# Substitutions in a nanobody against a CopY family regulator

The target is a CopY family transcriptional regulator from Bacillota.

Target sequence: MKRLPDAEFEIMKAVWKSQPPVSTNEIIAMLDSDKHWKPQTVLTLLVRLIERDFLTSEKVGRERTYTPLITEEMYLQSETEQFLGKHYNNSLVGLVNTLYKGGDISDEDIDDLKDWLSKRE

Starting nanobody, numbered sequentially along the chain: QVQLQESGGGLVQPGGSLRLSCAASGFTSSILAQRWYRQAPGEEREFVAFIVVSDGYTNYADSVKGRFTISRDNGKNTLYLQMNSLKPEDTAVYFCVAHVFGQPDSWGQGTQVTVSS

Here is the predicted structure of the unmutated complex.
């Protein structure tokens, strides 16, 4: 599946945190007001998300509601796999090393990883 | 491509029960969600029930809530509709529909359900 543009990802995060089905107004109310989301923009992005198979919609009475078809877990797994393949030639150690050298993970995180690996046997 | 084949329709008395099946074949791993629709003579198609494959979320039309149950056996790629407490207004052709990633929806041919005293 393709990577979502940032604005579409923000809408999907709001949808994934909600209980489906979600109305357009409920989605707008859940978006960060500090970003000043225009309702017209949200409607346009919802149409794009339906075209990408992330959402389906149904009209219930006079309101249109949305249900996610792709879970956040499914999306993040696909994104992680593509990122690792594209930027690290599928080298998990390469990714971990970059994060460690950048100060993004600690020696404790490395120890937790070692423990996790030993339990998989 | 996904192909759908419904079965299990028939004639039943009011208050009775019936279970519809919809077998999917082809690229079934591309199915994201499935629906049941129905259409009575001279009427438009009406949504009945919906299931999301990934997490099992379900939703129903108000007219069937509490009486109908949608389910899916992911291992057999088979969608079901358990219909209880059937009423004459449930009489219709029932269609199985699949939402397929990156493709238009796939529709079955339909199966007739008749509820008659």
């Amino acid at each position: 599946m393709k990577r979502l543009p940032d604005a579409e990802f923000e809408i999907m995060k709001a949808v994934w945190k909600s209980q489906p089905p979600v109305s357009t107004n409920e989605i707008i109310a859940m978006l960060d007001s500090d970003k000043h989301w225009k309702p017209q923009t949200v409607l346009t992005l919802l149409v794009r998300l339906i075209e990408r198979d992330f959402l389906t919609s149904e009209k219930v009475g006079r309101e249109r509601t949305y249900t996610p078809l792709i879970t956040e877990e499914m999306y993040l797994q696909s994104e992680t796999e593509q990122f690792l393949g594209k930027h690290y030639n599928n080298s998990l150690v390469g990714l971990v090393n970059t994060l460690y050298k950048g100060g993004d993970i600690s020696d404790e995180d490395i120890d937790d990883l070692k423990d996790w690996l030993s339990k998989r046997e | 491509q996904v192909q759908l084949q419904e079965s299990g329709g028939g004639l039943v008395q009011p208050g009775g029960s019936l279970r519809l099946s919809c077998a999917a074949s082809g690229f079934t791993s591309s199915i994201l969600a499935q629906r049941w629709y129905r259409q009575a003579p001279g009427e438009e198609r009406e949504f009945v029930a919906f299931i999301v494959v990934s997490d099992g979320y379900t939703n129903y039309a108000d007219s069937v809530k509490g009486r109908f149950t949608i389910s899916r056996d992911n291992g057999k790629n088979t969608l079901y509709l358990q219909m209880n407490s059937l009423k004459p207004e449930d009489t219709a052709v029932y269609f199985c529909v699949a939402h397929v990633f990156g493709q238009p929806d796939s529709w079955g041919q339909g199966t007739q359900v008749t509820v008659s005293s």

The structures and binding effects described here may be plausible, but all are computed and none is measured.

1. Is binding predicted to be tighter or looser after Y57R+G102L? Neither, really. In the binder's CDR2, arginine keeps tyrosine's packing against target P20 and T67 but loses its hydrogen bond to the P20 backbone. In CDR3, leucine keeps glycine's backbone hydrogen bond to target D53 and also reaches target R52. Gains and losses may cancel, and the starting design stays.

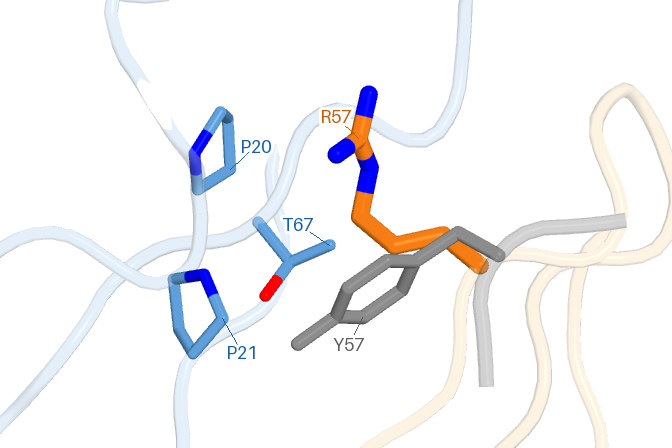
Y57R near target P20, P21 and T67, with the old side chain gray, the new one orange and target residues blue. In every panel, a dashed line is a polar contact in that particular model; the text follows the consensus of the predictions, so the two can differ.

2. Can L32A+R35K be ordered without worrying about losing binding? No, predicted binding drops sharply. In CDR1, L32 rests against target L69, while R35 forms a hydrogen bond with target T56 and a salt bridge with target E58. The variant cannot be placed reliably on the target. Shorter side chains may fail to reach these partners, but neither substitution can be blamed alone.

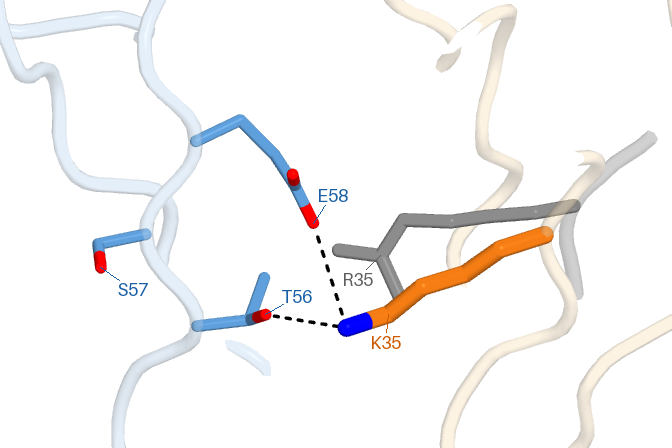
R35K near target T56, S57 and E58.

3. In which direction does G102S shift affinity? Downward, by prediction. Serine preserves glycine's backbone hydrogen bond to target D53, and binder Y37 and F47 even gain contacts with target E58. The contacts do not explain the decline, and glycine stays.

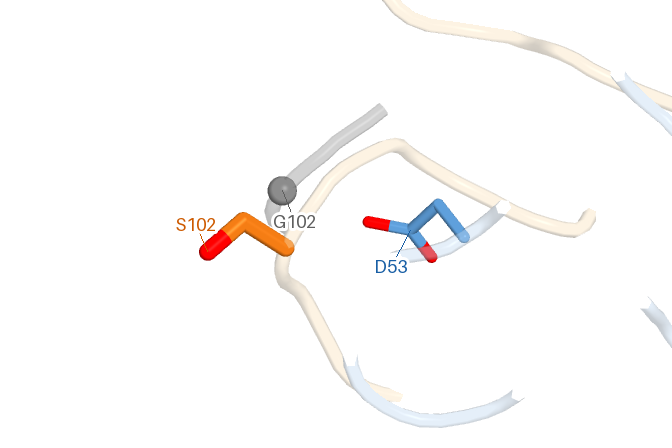
G102S beside target D53.

4. Is G102K likely to harm binding? Yes, it is predicted to be very harmful. Where glycine bonds through its backbone to target D53, lysine leaves the binder without a dependable bound arrangement. A nearby acidic residue is apparently not enough to make a positive charge welcome here.

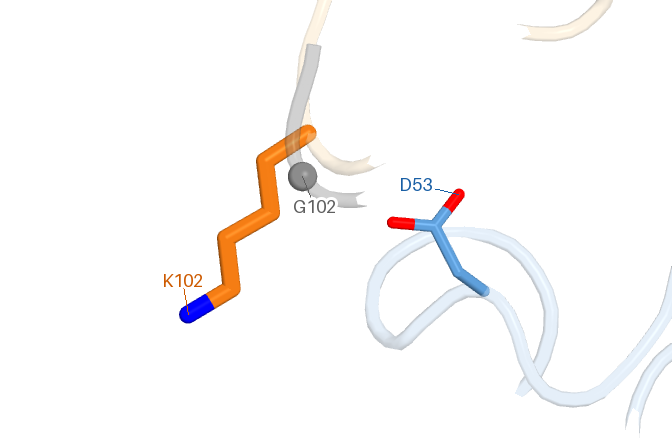
G102K beside target D53.

5. How would Y57V change the binder's engagement with the target? It strengthens modelled engagement. Valine gives up tyrosine's hydrogen bond and only grazes target P20 and T67. However, binder N59 now meets target P21, F47 meets target E58, and F50 trades target T56 for E58. A compact side chain may let its neighbors settle more favorably. This variant becomes the best design so far.

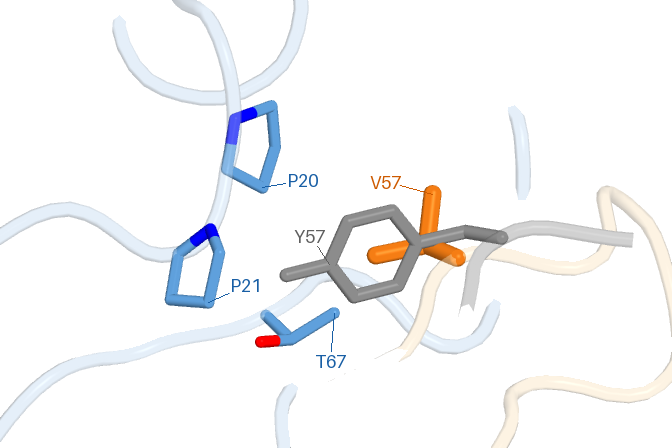
Y57V near target P20, P21 and T67.

6. Should binding be tighter or looser after T58R? Neither, according to the prediction. Both threonine and arginine at this CDR2 position merely brush target P21, which may be why the change matters little. Binder R35 gains a hydrogen bond to the backbone of target S57, while binder F50 loses contact with target E58. The substitution is not kept.

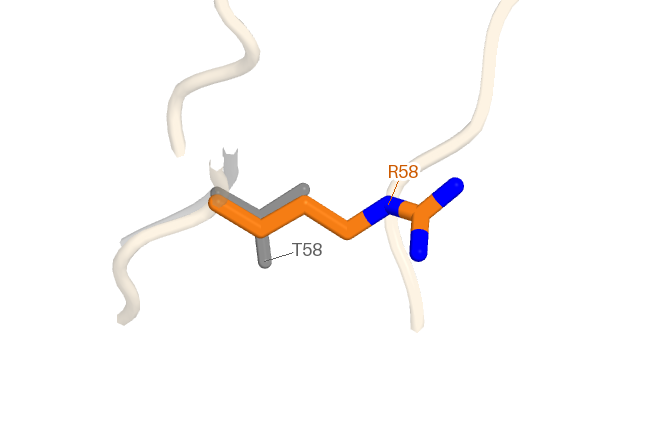
T58R, with no target residue close enough to be drawn.

7. Is R35G+G102L safe to order without losing binding? No, binding is expected to fall steeply, and no convincing complex emerges. Glycine removes the side chain that bonds to target T56 and E58, while leucine alters the position facing target D53. Since G102L is tolerated alongside Y57R, losing R35 is the likelier cause, though this variant does not isolate it.

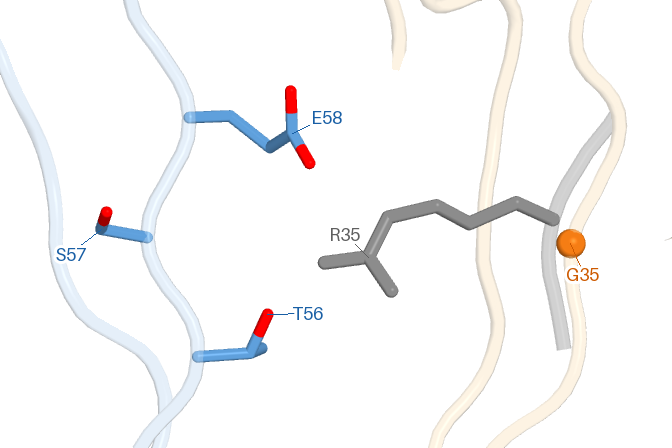
R35G near target T56, S57 and E58.

8. Which way does V57I+V100A move affinity? Upward; predicted affinity rises. Isoleucine, one carbon larger than valine, restores packing against target P20 and T67. In CDR3, A100 lightly touches target D53, whereas V100 has no lasting partner. Binder R35 gains a bond to the target S57 backbone and F47 reaches target V60, although H99 leaves target L69. A better nonpolar fit at 57 is plausible, but the credit cannot be divided. Both substitutions carry forward.

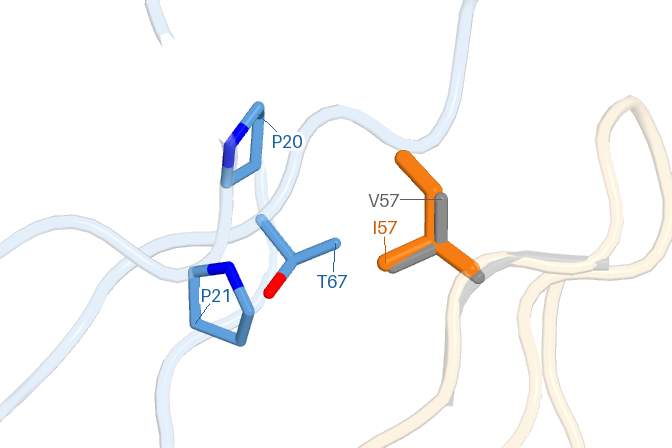
V57I near target P20, P21 and T67.

9. Is V52F+A100R likely to be harmful? Yes, the computed loss is large. Binder V52, in CDR2, lies against target L69, and A100 sits at the edge of target D53. With both enlarged, the binder finds no reliable placement. Crowding at either position could be responsible.

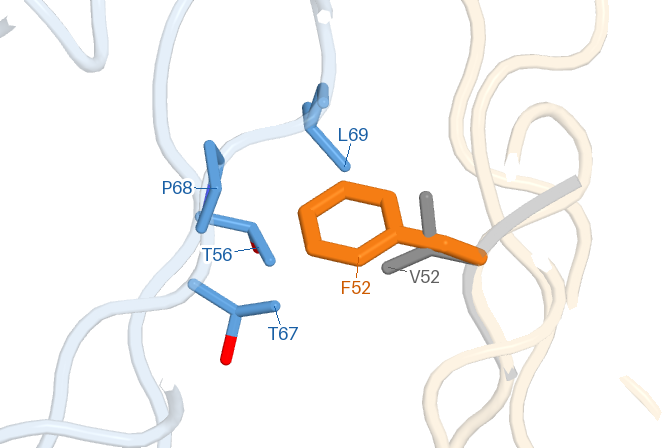
V52F laid onto the earlier design's pose, near target T56, T67, P68 and L69.

10. What would G102A do to engagement? It leaves predicted engagement about the same. Alanine makes the same backbone hydrogen bond to target D53 as glycine and adds no contact. Glycine thus appears replaceable, but it remains in the best design so far.

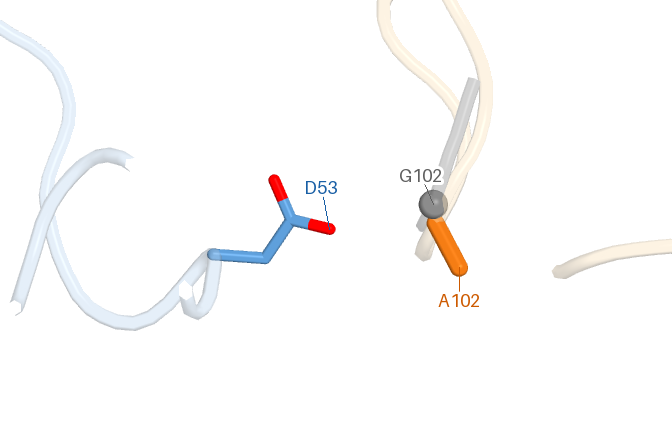
G102A beside target D53.

11. Tighter or looser binding after L32F? Much looser, by prediction. Binder L32 now nestles against both D53 and L69 of the target, whereas the phenylalanine variant has no trustworthy bound structure. Both side chains are hydrophobic, so the broad, rigid ring may simply be the wrong shape.

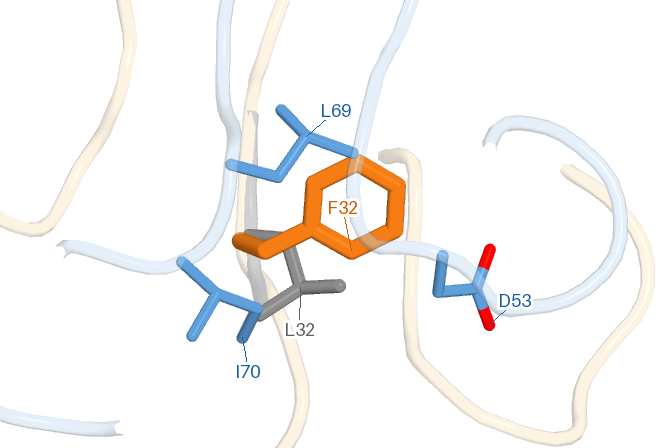
L32F laid onto the earlier design's pose, near target D53, L69 and I70.

12. Can L32I+N59K be ordered with no fear for binding? No, expected binding drops greatly. I32 keeps target L69 but loses target D53. In CDR2, K59 keeps asparagine's contact with target P21, reaches target V60 and hydrogen bonds to target T65. Elsewhere, binder F101 gains target I70, but R35 loses its bond to the target S57 backbone and Y37 its bond to target E58. The losses may outweigh the gains, though the contacts do not clearly explain so large a drop.

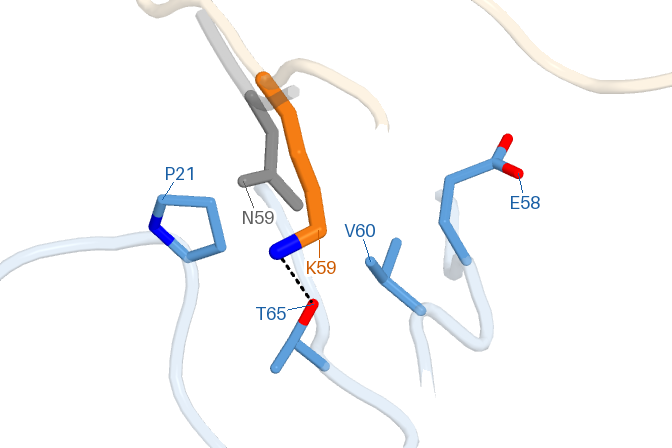
N59K near target P21, E58, V60 and T65.

13. In which direction does R35Q shift affinity? Far downward, in the prediction. Binder R35 ties together target T56, the S57 backbone and E58, and with glutamine no credible complex forms. Glutamine can hydrogen bond but is shorter and uncharged. This single substitution, together with the paired lysine and glycine variants, suggests that the site needs arginine's reach and its branched, charged tip.

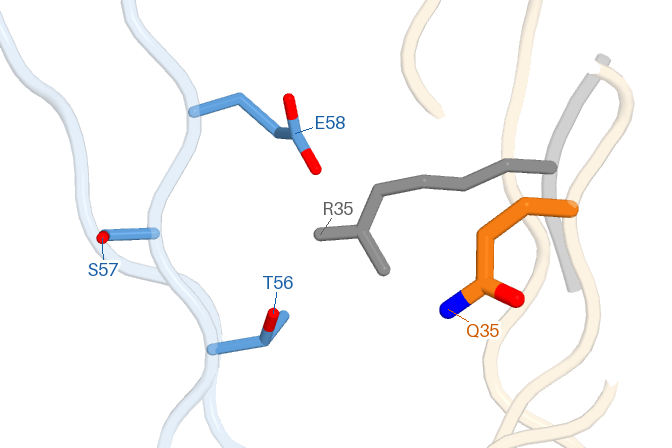
R35Q near target T56, S57 and E58.

14. Is I57V+F101P likely to hurt binding? Yes, predicted binding weakens. Valine keeps target T67 but lets go of target P20, and proline in CDR3 only skims target D53, against which phenylalanine packs. Both substitutions reduce packing, so either could contribute, and neither is kept.

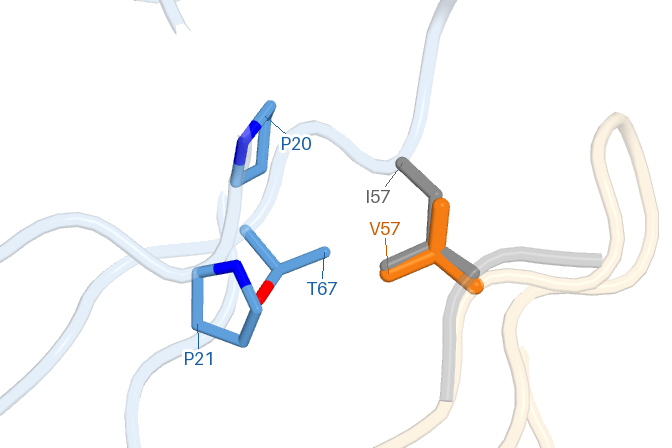
I57V near target P20, P21 and T67.

15. How would D55N alter engagement? It strengthens computed engagement. In CDR2, aspartate leans on target T71, whereas asparagine hydrogen bonds to the backbone of target P68. An amide can donate a hydrogen bond to a backbone carbonyl, which a charged aspartate cannot, and this probably explains the gain. The variant becomes the best design so far.

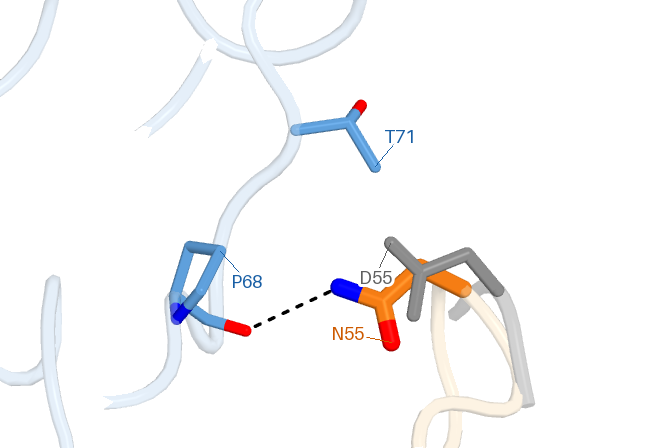
D55N near target P68 and T71.

16. Is binding tighter or looser after G102P? It is predicted to be far looser. Position 102 loses its backbone hydrogen bond to target D53, and binder R35 loses its bond to the target S57 backbone. Proline lacks a backbone amide hydrogen and restricts loop shape, either of which could account for this.

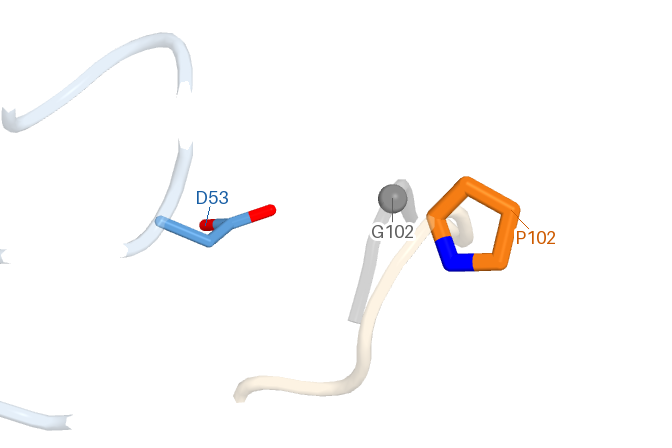
G102P beside target D53.

The best design overall is variant 15, which carries D55N+Y57I+V100A relative to the start. It is predicted to bind far better than the starting nanobody, with moderate confidence in the modelled interface.

Final sequence: QVQLQESGGGLVQPGGSLRLSCAASGFTSSILAQRWYRQAPGEEREFVAFIVVSNGITNYADSVKGRFTISRDNGKNTLYLQMNSLKPEDTAVYFCVAHAFGQPDSWGQGTQVTVSS

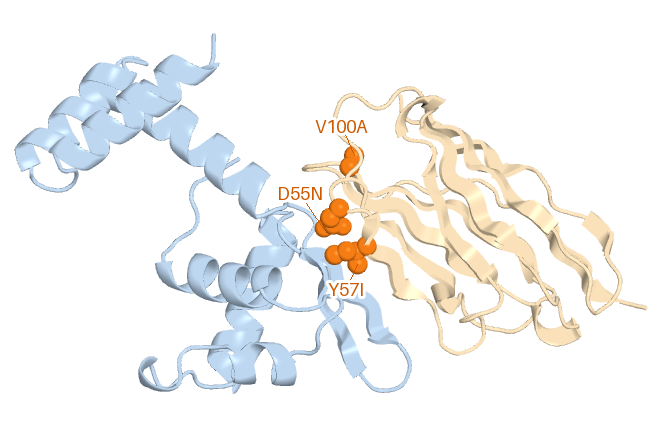
The whole final complex, with the target pale blue, the binder pale orange and side chains that differ from the start as orange spheres.

Against this target, the predictions favor arginine at binder position 35, bonded to the target strand at T56, S57 and E58, with binder F47 and F50 packing alongside. They favor medium-sized aliphatic side chains nearby: L32 and V52 against target L69, and I57 against target P20 and T67. At binder position 55 they prefer a neutral hydrogen bond donor facing the target P68 backbone. In CDR3, H99, F101 and the backbone of residue 102 hold target D53, with glycine or alanine serving about equally at 102.

The predictions argue against replacing binder R35, putting an aromatic ring at 32, or using serine, lysine or proline at 102. They also disfavor V52F+A100R, L32I+N59K and I57V+F101P, although these are judged only as pairs.